# Nanobody swaps against a Bacteroidales acyltransferase

Target, an acyltransferase from Bacteroidales (possibly a single domain): MKGNGNAWSTLFQKIYFMTLPSSGQRTKYIVKHANLFKHIGKGLFWQPRSFPSDPEFISIGDNVYIASGVEFINHDIIPHMLKKKYHTDDFAISRGCIEIDNNVMIGAKTIVLPDVKIGRNVIIGAGSVVVKDIPDNCVAAGVPCRVVGDFNLLVDKYKKRRN

Starting nanobody, numbered sequentially rather than by an antibody scheme: QVQLQESGGGLVQPGGSLRLSCAASGSISEIAVVGWYRQTPGNQRELVATIFDDGTTEYADSLKGRFTISRENAENTVYLQMNSLKPEDTAIYYCKYVIYANSRRIYEYWGQGTQVTVSS

Computed backbone of the complex, before any changes:
């Protein structure tokens, strides 16, 4: 298992990424390094200043907008605490994939937990915690995140606002 | 699995009313959302009304005040009350249940459709 060598390069990458001053520059960096991700589609917009720790477990479709402060969590650290409490290595760390389909907006400061699929045509409200799958064609929000609206009805509301 | 049974459609005169029902049976755990959709020939299904897990509702703007979605929790049945029906409401009406299995995975189930015909 290759842990220590990649830990140093990952740290330098995270520090460098954090110094990029604009979302445009951070988006370009993510797209340039798309090979580190499970998948990156076209039309990504990436506002967060944090580079993901486990990008190989993150799949992002086309036309995805990720607002500031969004965090992707692909594994938990509970096993580390349990290993110390019980003086054993019986608690394995596991990683879960995060899959984001096309035409998704993830609102600011949302946390996305492992083993989650966000469907297509979805808007996630700011400050949400996504703990399970989000169906296609909806607006979802909250802690825990749940479906609170329909995507197409929201689109209709926005069309009226431009009139 | 989950089976949906729709009923309540039929032929009605303009200005009339119908009440559609959609009963869900089978292995039903957590329902995320239930919606009614309608489809005319050559067109995609369009949303009519939605009821969410907390009981709040949303409607397509064009149906403003004429249609009401409601839920009977004890029976896993959702209703669509359609009032002041117009010929433009003629369509096949479908219910859709969006259900979580195993606490995380989403599955969508569609009814077979029920015809509503509004003619003078």
């Amino acid at each position: 298992m290759k842990g220590n060598g990649n830990a140093w390069s990952t740290l330098f990458q995270k520090i460098y990424f954090m110094t990029l001053p604009s979302s445009g520059q951070r988006t370009k960096y993510i797209v340039k390094h798309a090979n580190l991700f499970k998948h990156i589609g076209k039309g990504l917009f990436w506002q967060p200043r944090s580079f993901p720790s486990d990008p190989e477990f993150i799949s992002i479709g086309d036309n995805v907008y990720i607002a500031s402060g969004v965090e992707f969590i692909n594994h938990d650290i509970i096993p580390h605490m349990l290993k110390k409490k019980y003086h054993t290595d019986d608690f394995a760390i596991s990683r879960g994939c995060i899959e984001i389909d096309n035409n998704v907006m993830i609102g600011a400061k949302t946390i996305v937990l492992p083993d989650v699929k966000i469907g297509r045509n979805v808007i996630i409200g700011a400050g949400s915690v996504v703990v399970k799958d989000i169906p296609d064609n909806c607006v979802a929000a909250g802690v825990p995140c749940r479906v609170v609206g329909d995507f197409n009805l929201l689109v209709d509301k926005y069309k009226k606002r431009r009139n | 699995q989950v089976q949906l049974q729709e009923s309540g459609g039929g032929l009605v005169q303009p200005g009339g009313s119908l009440r559609l029902s959609c009963a869900a049976s089978g292995s039903i755990s957590e329902i995320a959302v239930v919606g009614w959709y309608r489809q005319t020939p050559g067109n995609q299904r369009e949303l009519v009304a939605t009821i969410f897990d907390d009981g709040t509702t949303e409607y397509a703007d064009s149906l403003k005040g004429r249609f009401t979605i409601s839920r009977e929790n004890a029976e896993n049945t959702v209703y669509l009350q359609m009032n002041s029906l117009k010929p433009e409401d003629t369509a096949i009406y479908y219910c859709k249940y969006v259900i979580y299995a195993n606490s995380r995975r989403i599955y969508e189930y569609w009814g077979q459709g029920t015809q509503v015909t509004v003619s003078s």

Every structure and outcome here is computed, and none rests on a measurement.

## The CDR loops and the target surface around Pro135

Q: The binder's Phe52 lies along target residues Val147 to Gly149, and its Tyr59 grazes target Leu153. Its Arg104 hydrogen-bonds to the target backbone at Pro114, Asp115 and Val131, while its Ile106 rests on target Asp133 and Pro135. With F52L, Y59F, R104V and I106L, would it hold on more firmly?

A: No, far less firmly, by prediction, so the starting design remains the template. Leu52 no longer reaches target Gly149, and Val104 loses arginine's side-chain hydrogen bonds. That loss is the likeliest cause, though no swap is tested alone.

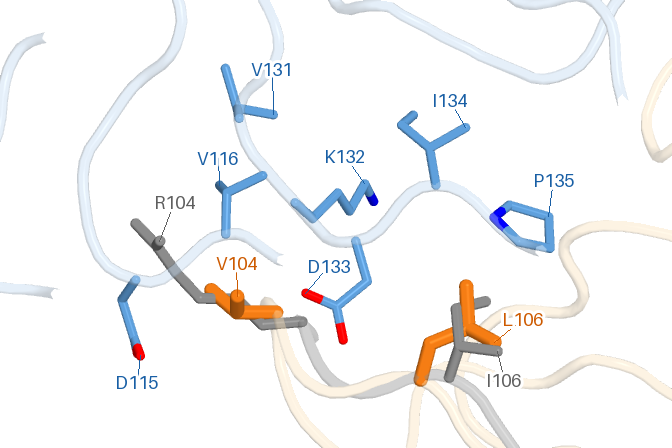
R104V and I106L near target Asp115, Asp133 and Pro135, with old side chains gray, new ones orange and target residues blue. These views use one predicted model apiece and draw its polar contacts as dashes; only those that persist from model to model count as bonds in the text.

Q: The binder's Phe52 covers target Val147, its Asp54 forms a salt bridge with target Arg146, and its Glu108 sits near the like-charged target Asp136. If we make F52W, D54T and E108Q, do we lose affinity?

A: Yes, predicted affinity falls sharply. The candidate cannot be placed reliably, so its contacts are unknown. A bulkier ring and a lost charge pair may outweigh any relief from repulsion.

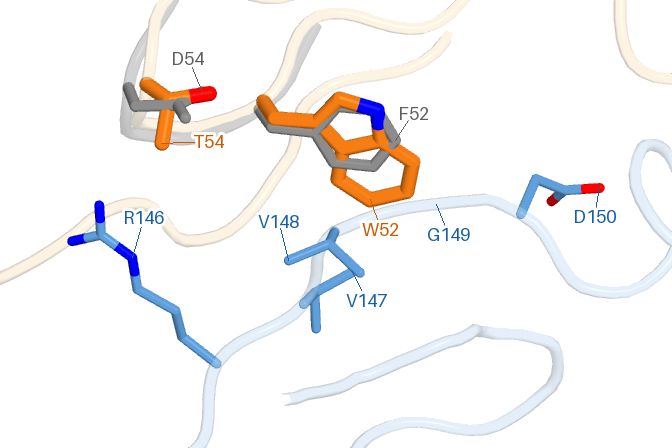
F52W and D54T beside target Arg146 to Asp150.

Q: In CDR1, Ala32 makes no lasting contact and Val33 only brushes target Val147. Would A32I and V33F make the binder better?

A: Probably, yes, and this candidate becomes the template. Ile32 settles against target Pro135 and Val147, which Phe33 touches lightly. Elsewhere, binder Ile106 gains contact with target Ile134, and binder Glu108 is no longer close to target Asp136. The larger side chains plausibly cover a hydrophobic patch that the smaller ones leave open.

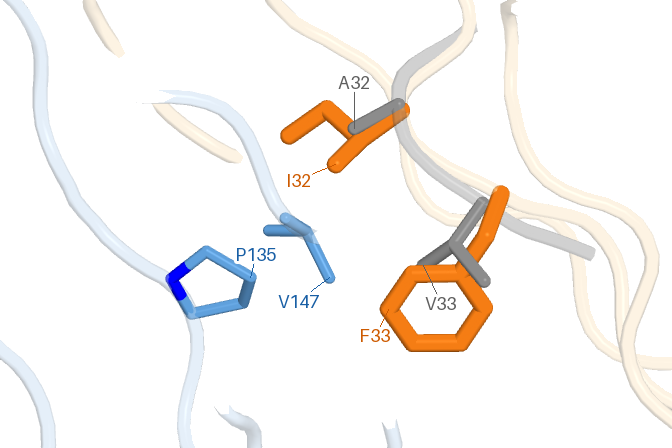
A32I and V33F with target Pro135 and Val147.

Q: The binder's Glu58 touches target Gly149 and Leu153 and hydrogen-bonds to the backbone of target Asp150. Its Ser103 makes a backbone hydrogen bond to target Lys132, and its Ile106 spans target Asp133 to Pro135. Do E58L, S103G and I106V weaken or strengthen the grip?

A: Neither; the modelled grip is essentially unchanged, and the template stays. Leu58 lies against target Gly149, Asp150 and Leu153, Gly103 only skims target Lys132, and Val106 misses target Ile134. Leucine's packing may offset the lost contacts, or they may matter little.

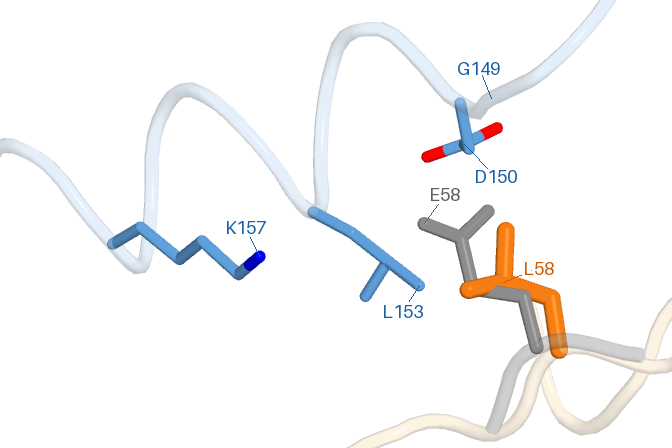
E58L among target Gly149, Asp150, Leu153 and Lys157.

## Around target Asp115, Lys132 and Gly149

Q: The binder's Ile32 covers target Pro135 and Val147. Its Tyr100 leans on target Lys132 and bonds to the backbone of target Asp133, and its Arg104 pairs with target Asp115. Given I32S, Y100Q and R104D, would it hold more firmly?

A: No, it is expected to hold far less firmly. No dependable bound arrangement emerges. Asp104 would face a negative charge and backbone carbonyls that need hydrogen-bond donors, while the other swaps remove nonpolar surface. Any of these could contribute.

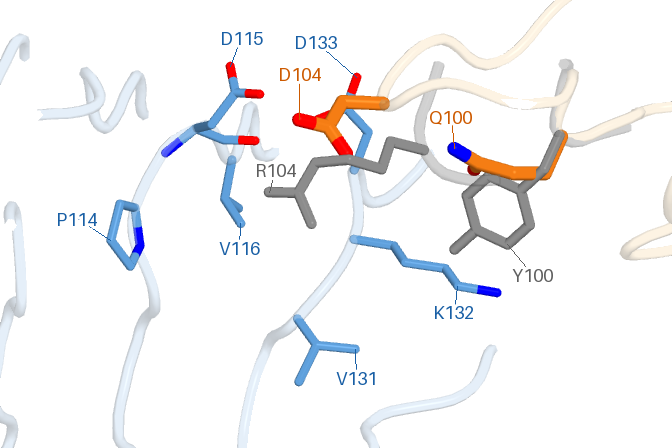
R104D and Y100Q, laid onto the template's pose, near target Asp115, Lys132 and Asp133.

Q: The binder's Glu30 and Arg104 form salt bridges with target Lys132 and Asp115, respectively. Its Phe52 lines target Val147 to Gly149, and its Tyr59 grazes target Leu153. Do E30Q, F52W, Y59E and R104K cost affinity?

A: Yes, computed affinity falls. Gln30 hydrogen-bonds to target Lys132, Trp52 trades target Val148 for Asp150, and Glu59 stays peripheral. Lys104 bonds to the target backbone at Pro114 but not at Asp115 or Val131, and the salt bridge goes. Lysine's single amine probably cannot stand in for arginine's broad guanidinium group, though the other swaps may share the blame.

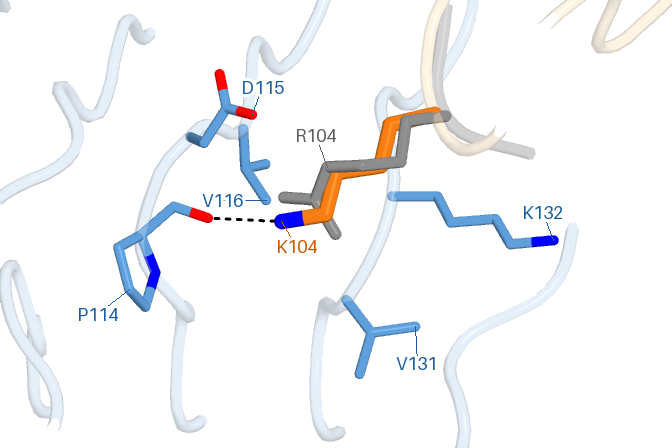
R104K beside target Pro114, Asp115 and Val131.

Q: The binder's Glu30 and Ser103 both engage target Lys132, its Asp53 pairs with target Arg146, and its Arg104 holds target Asp115. Would E30Q, D53G, S103E and R104S improve it?

A: Probably not; it looks far worse. The binder's position is too uncertain for contacts to explain this. Serine is presumably too short to replace arginine's bonds, and the charged partners of target Lys132 and Arg146 at binder positions 30 and 53 disappear too.

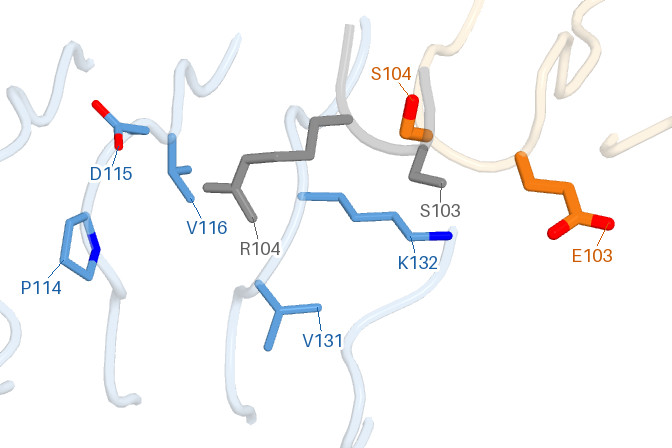
R104S and S103E near target Asp115, Val131 and Lys132.

Q: The binder's Glu30 pairs with target Lys132, and its Phe33 brushes target Pro135 and Val147. Its Glu58 bonds to target Asp150, and its Ile106 spans target Asp133 to Pro135. What do E30D, F33N, E58L and I106V do to the interaction?

A: They loosen it in the model. Asp30 hardly reaches target Lys132, Asn33 loses target Pro135, Leu58 gives up the hydrogen bond, and Val106 misses target Ile134. Binder Asp53 also loses its salt bridge to target Arg146. Since E58L and I106V are tolerated in an earlier candidate, suspicion falls on the shorter acid or the polar Asn33.

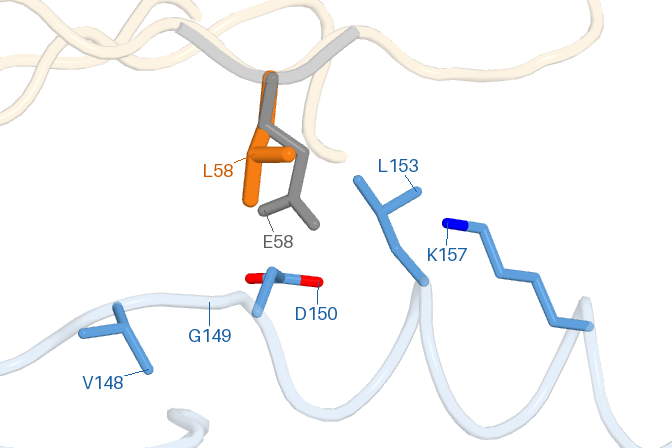
E58L with target Val148 to Asp150, Leu153 and Lys157.

Q: The binder's Phe52 lines target Val147 to Gly149, its Tyr100 meets target Lys132 and Asp133, and its Arg104 bonds to target Pro114, Asp115 and Val131. Would F52G, Y100H and R104Q give a firmer hold?

A: No, the predicted hold is much weaker. His100 preserves tyrosine's contacts, but Gly52 has no stable contact. Gln104 bonds to the target backbone at Asp115 and Asp133, without the salt bridge or the links to target Pro114 and Val131. The losses at binder positions 52 and 104 are the likely causes.

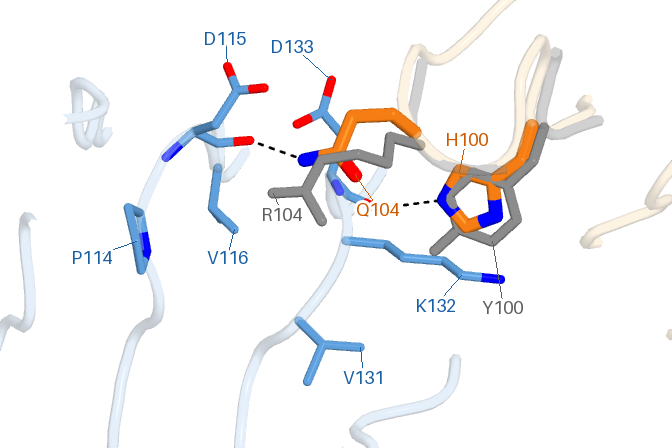
R104Q and Y100H near target Asp115, Lys132 and Asp133.

Q: The binder's Tyr100 rests on target Lys132, and its Arg104 grips target Asp115 and nearby backbone. If we make just Y100R and R104T, do we lose affinity?

A: Yes, predicted affinity drops steeply. Arg100 keeps tyrosine's contacts but brings a positive charge close to target Lys132. Thr104 merely grazes target Asp133, and binder Arg105 loses its salt bridges to target Asp115 and Asp133. An arginine elsewhere in the loop apparently cannot replace the one at 104.

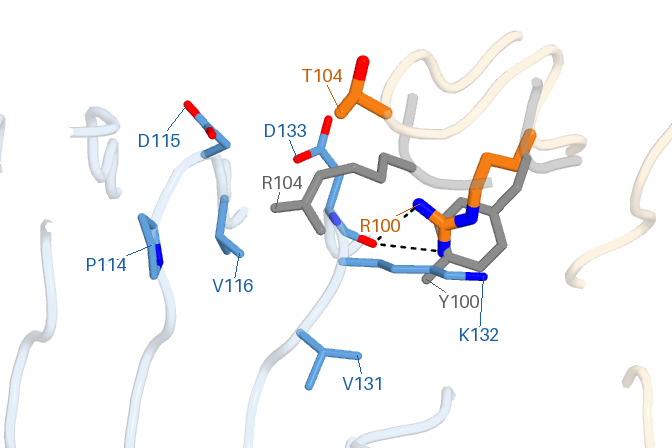
R104T and Y100R beside target Asp115, Lys132 and Asp133.

## The target's Val147 strand and neighbouring loops

Q: The binder's Glu30 and Ser103 engage target Lys132, its Glu58 bonds to target Asp150, and its Ile106 spans target Asp133 to Pro135. Would E30D, E58L, S103G and I106V make a better binder?

A: Probably not; it looks unchanged, and the template stays. Asp30 and Gly103 only skim target Lys132, Leu58 meets target Gly149, Asp150 and Leu153, and both Val106 and binder Phe33 rest on target Pro135. Only E30D separates this from the earlier neutral candidate, so Glu30's salt bridge seems dispensable here. That points to F33N in the weaker Asp30 candidate, although that one also lacks S103G.

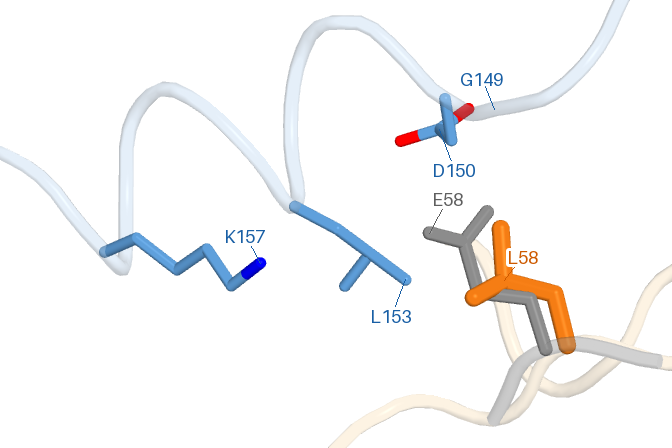
E58L facing target Gly149, Asp150, Leu153 and Lys157.

Q: The binder's Ile32, Phe52 and Val98 between them cover target Pro135 and Val147 to Gly149. Do I32N, F52Y and V98T weaken or strengthen the grip?

A: They are predicted to weaken it greatly. No trustworthy complex is available to show new contacts. Each swap adds a polar group over a largely nonpolar surface, where shedding water without finding a hydrogen-bond partner is probably costly.

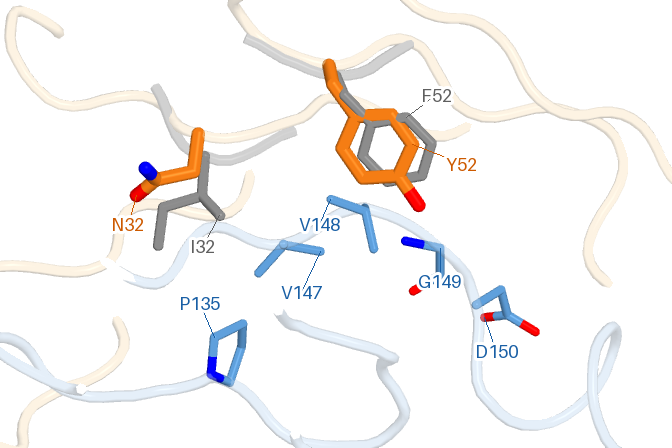
F52Y and I32N, laid onto the template's pose, near target Pro135 and Val147 to Asp150.

Q: The binder's Phe52 lines target Val147 to Gly149, its Ile106 spans target Asp133 to Pro135, and its Tyr107 has no lasting contact. What do F52L, I106V and Y107R do to the interaction?

A: They tighten the modelled interaction, and all three enter the template. Leu52 keeps target Val147 and Val148, while Val106 rests on target Asp133 and Pro135 and adds a backbone hydrogen bond to the former. Arg107 makes no steady contact. Binder Phe33 settles onto target Pro135, while binder Asp53 loses its salt bridge. Smaller hydrophobic side chains may let the loops seat better, but the contacts do not single out a cause.

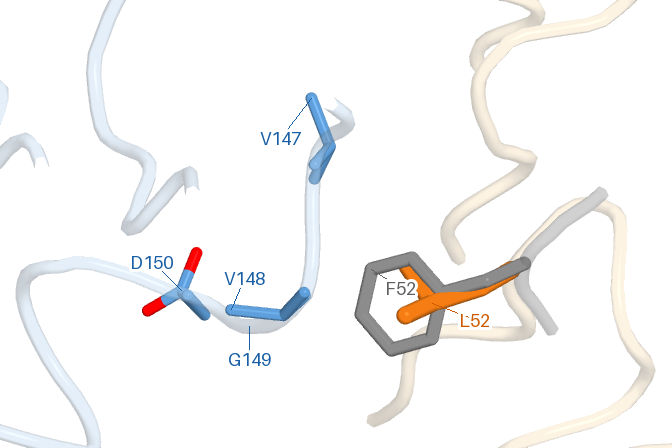
F52L against target Val147 to Asp150.

Q: The binder's Glu30 pairs with target Lys132, and its Tyr59 grazes target Leu153. Carrying E30L and Y59W, would it hold more firmly?

A: No, less firmly, by prediction. Leu30 scarcely meets target Lys132, and Trp59 still only grazes target Leu153. The missing salt bridge is an incomplete explanation, since Asp30 can lose it harmlessly. Removing the negative charge altogether may matter, or the bulky tryptophan may be responsible.

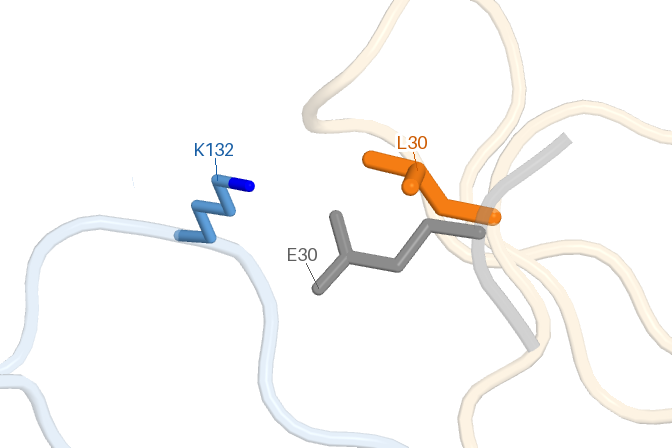
E30L beside target Lys132.

Q: The binder's Ile28 and Ile31 make no steady contact, and its Ser103 bonds to target Lys132. Its Glu58 now pairs with target Lys157, besides contacting target Asp150 and Leu153. If we make I28V, I31V, E58L and S103G, do we lose affinity?

A: No, we gain predicted affinity, and this candidate becomes the template. Leu58 rests only on target Gly149, Gly103 keeps the backbone hydrogen bond, and neither valine engages the target. These contacts do not explain the gain. E58L and S103G also appear in neutral candidates, so a subtle reshaping of CDR1 by the valines is one possibility.

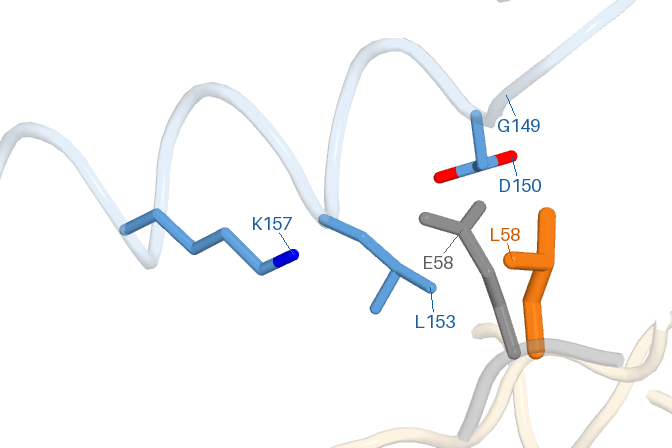
E58L near target Gly149, Asp150, Leu153 and Lys157.

Q: The binder's Leu52 and Leu58 cover target Val147 to Gly149, its Arg104 holds target Asp115 and nearby backbone, and its Val106 meets target Asp133 and Pro135. Would L52Y, L58N, R104L and V106I make it better?

A: Probably not; it looks far worse. Tyr52 adds contacts with target Gly149 and Asp150, Asn58 shifts to target Leu153, and Ile106 gains target Ile134 but loses the backbone bond. Leu104 only leans on target Lys132, to which binder Gly103 no longer bonds. The added contacts probably cannot repay the loss of arginine's polar network.

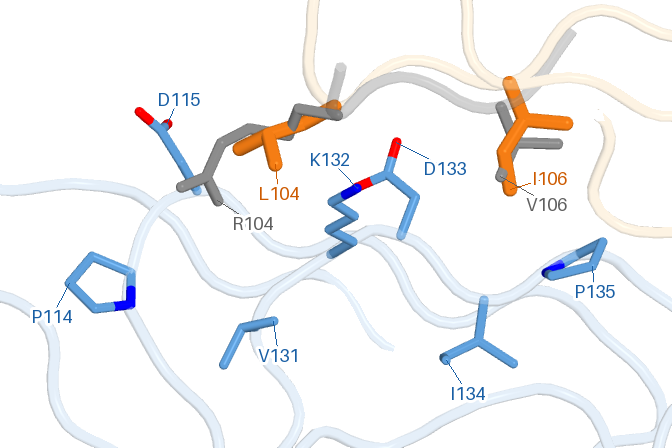
R104L and V106I with target Asp115 and Val131 to Pro135.

## The whole interface

The best design carries I28V, I31V, A32I, V33F, F52L, E58L, S103G, I106V and Y107R, and is predicted to be far better than the start.

Its sequence: QVQLQESGGGLVQPGGSLRLSCAASGSVSEVIFVGWYRQTPGNQRELVATILDDGTTLYADSLKGRFTISRENAENTVYLQMNSLKPEDTAIYYCKYVIYANGRRVREYWGQGTQVTVSS

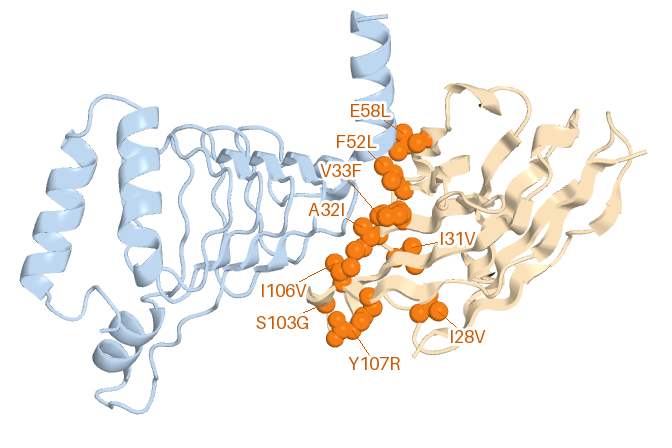
The final complex, with the target pale blue, the binder pale orange and side chains that differ from the start as orange spheres.

The predictions most consistently favor arginine at binder position 104, where it pairs with target Asp115 and bonds to the surrounding backbone. Every candidate replacing it fares worse, the lysine one least so, although each also carries other swaps. Nearby, the favored designs keep binder Arg105 against target Asp115 and Asp133, and binder Tyr100 against target Lys132.

Over target Pro135 and the Val147 strand, the predictions favor hydrophobic binder residues: Ile32, Phe33, Leu52, Val98 and Val106. Binder positions 58 and 103 accept leucine and glycine, and position 30 fares best with an acid. The swaps to avoid, judging from combinations, are polar residues at 32 and 33, glycine, tyrosine or tryptophan at 52, and above all any replacement of Arg104.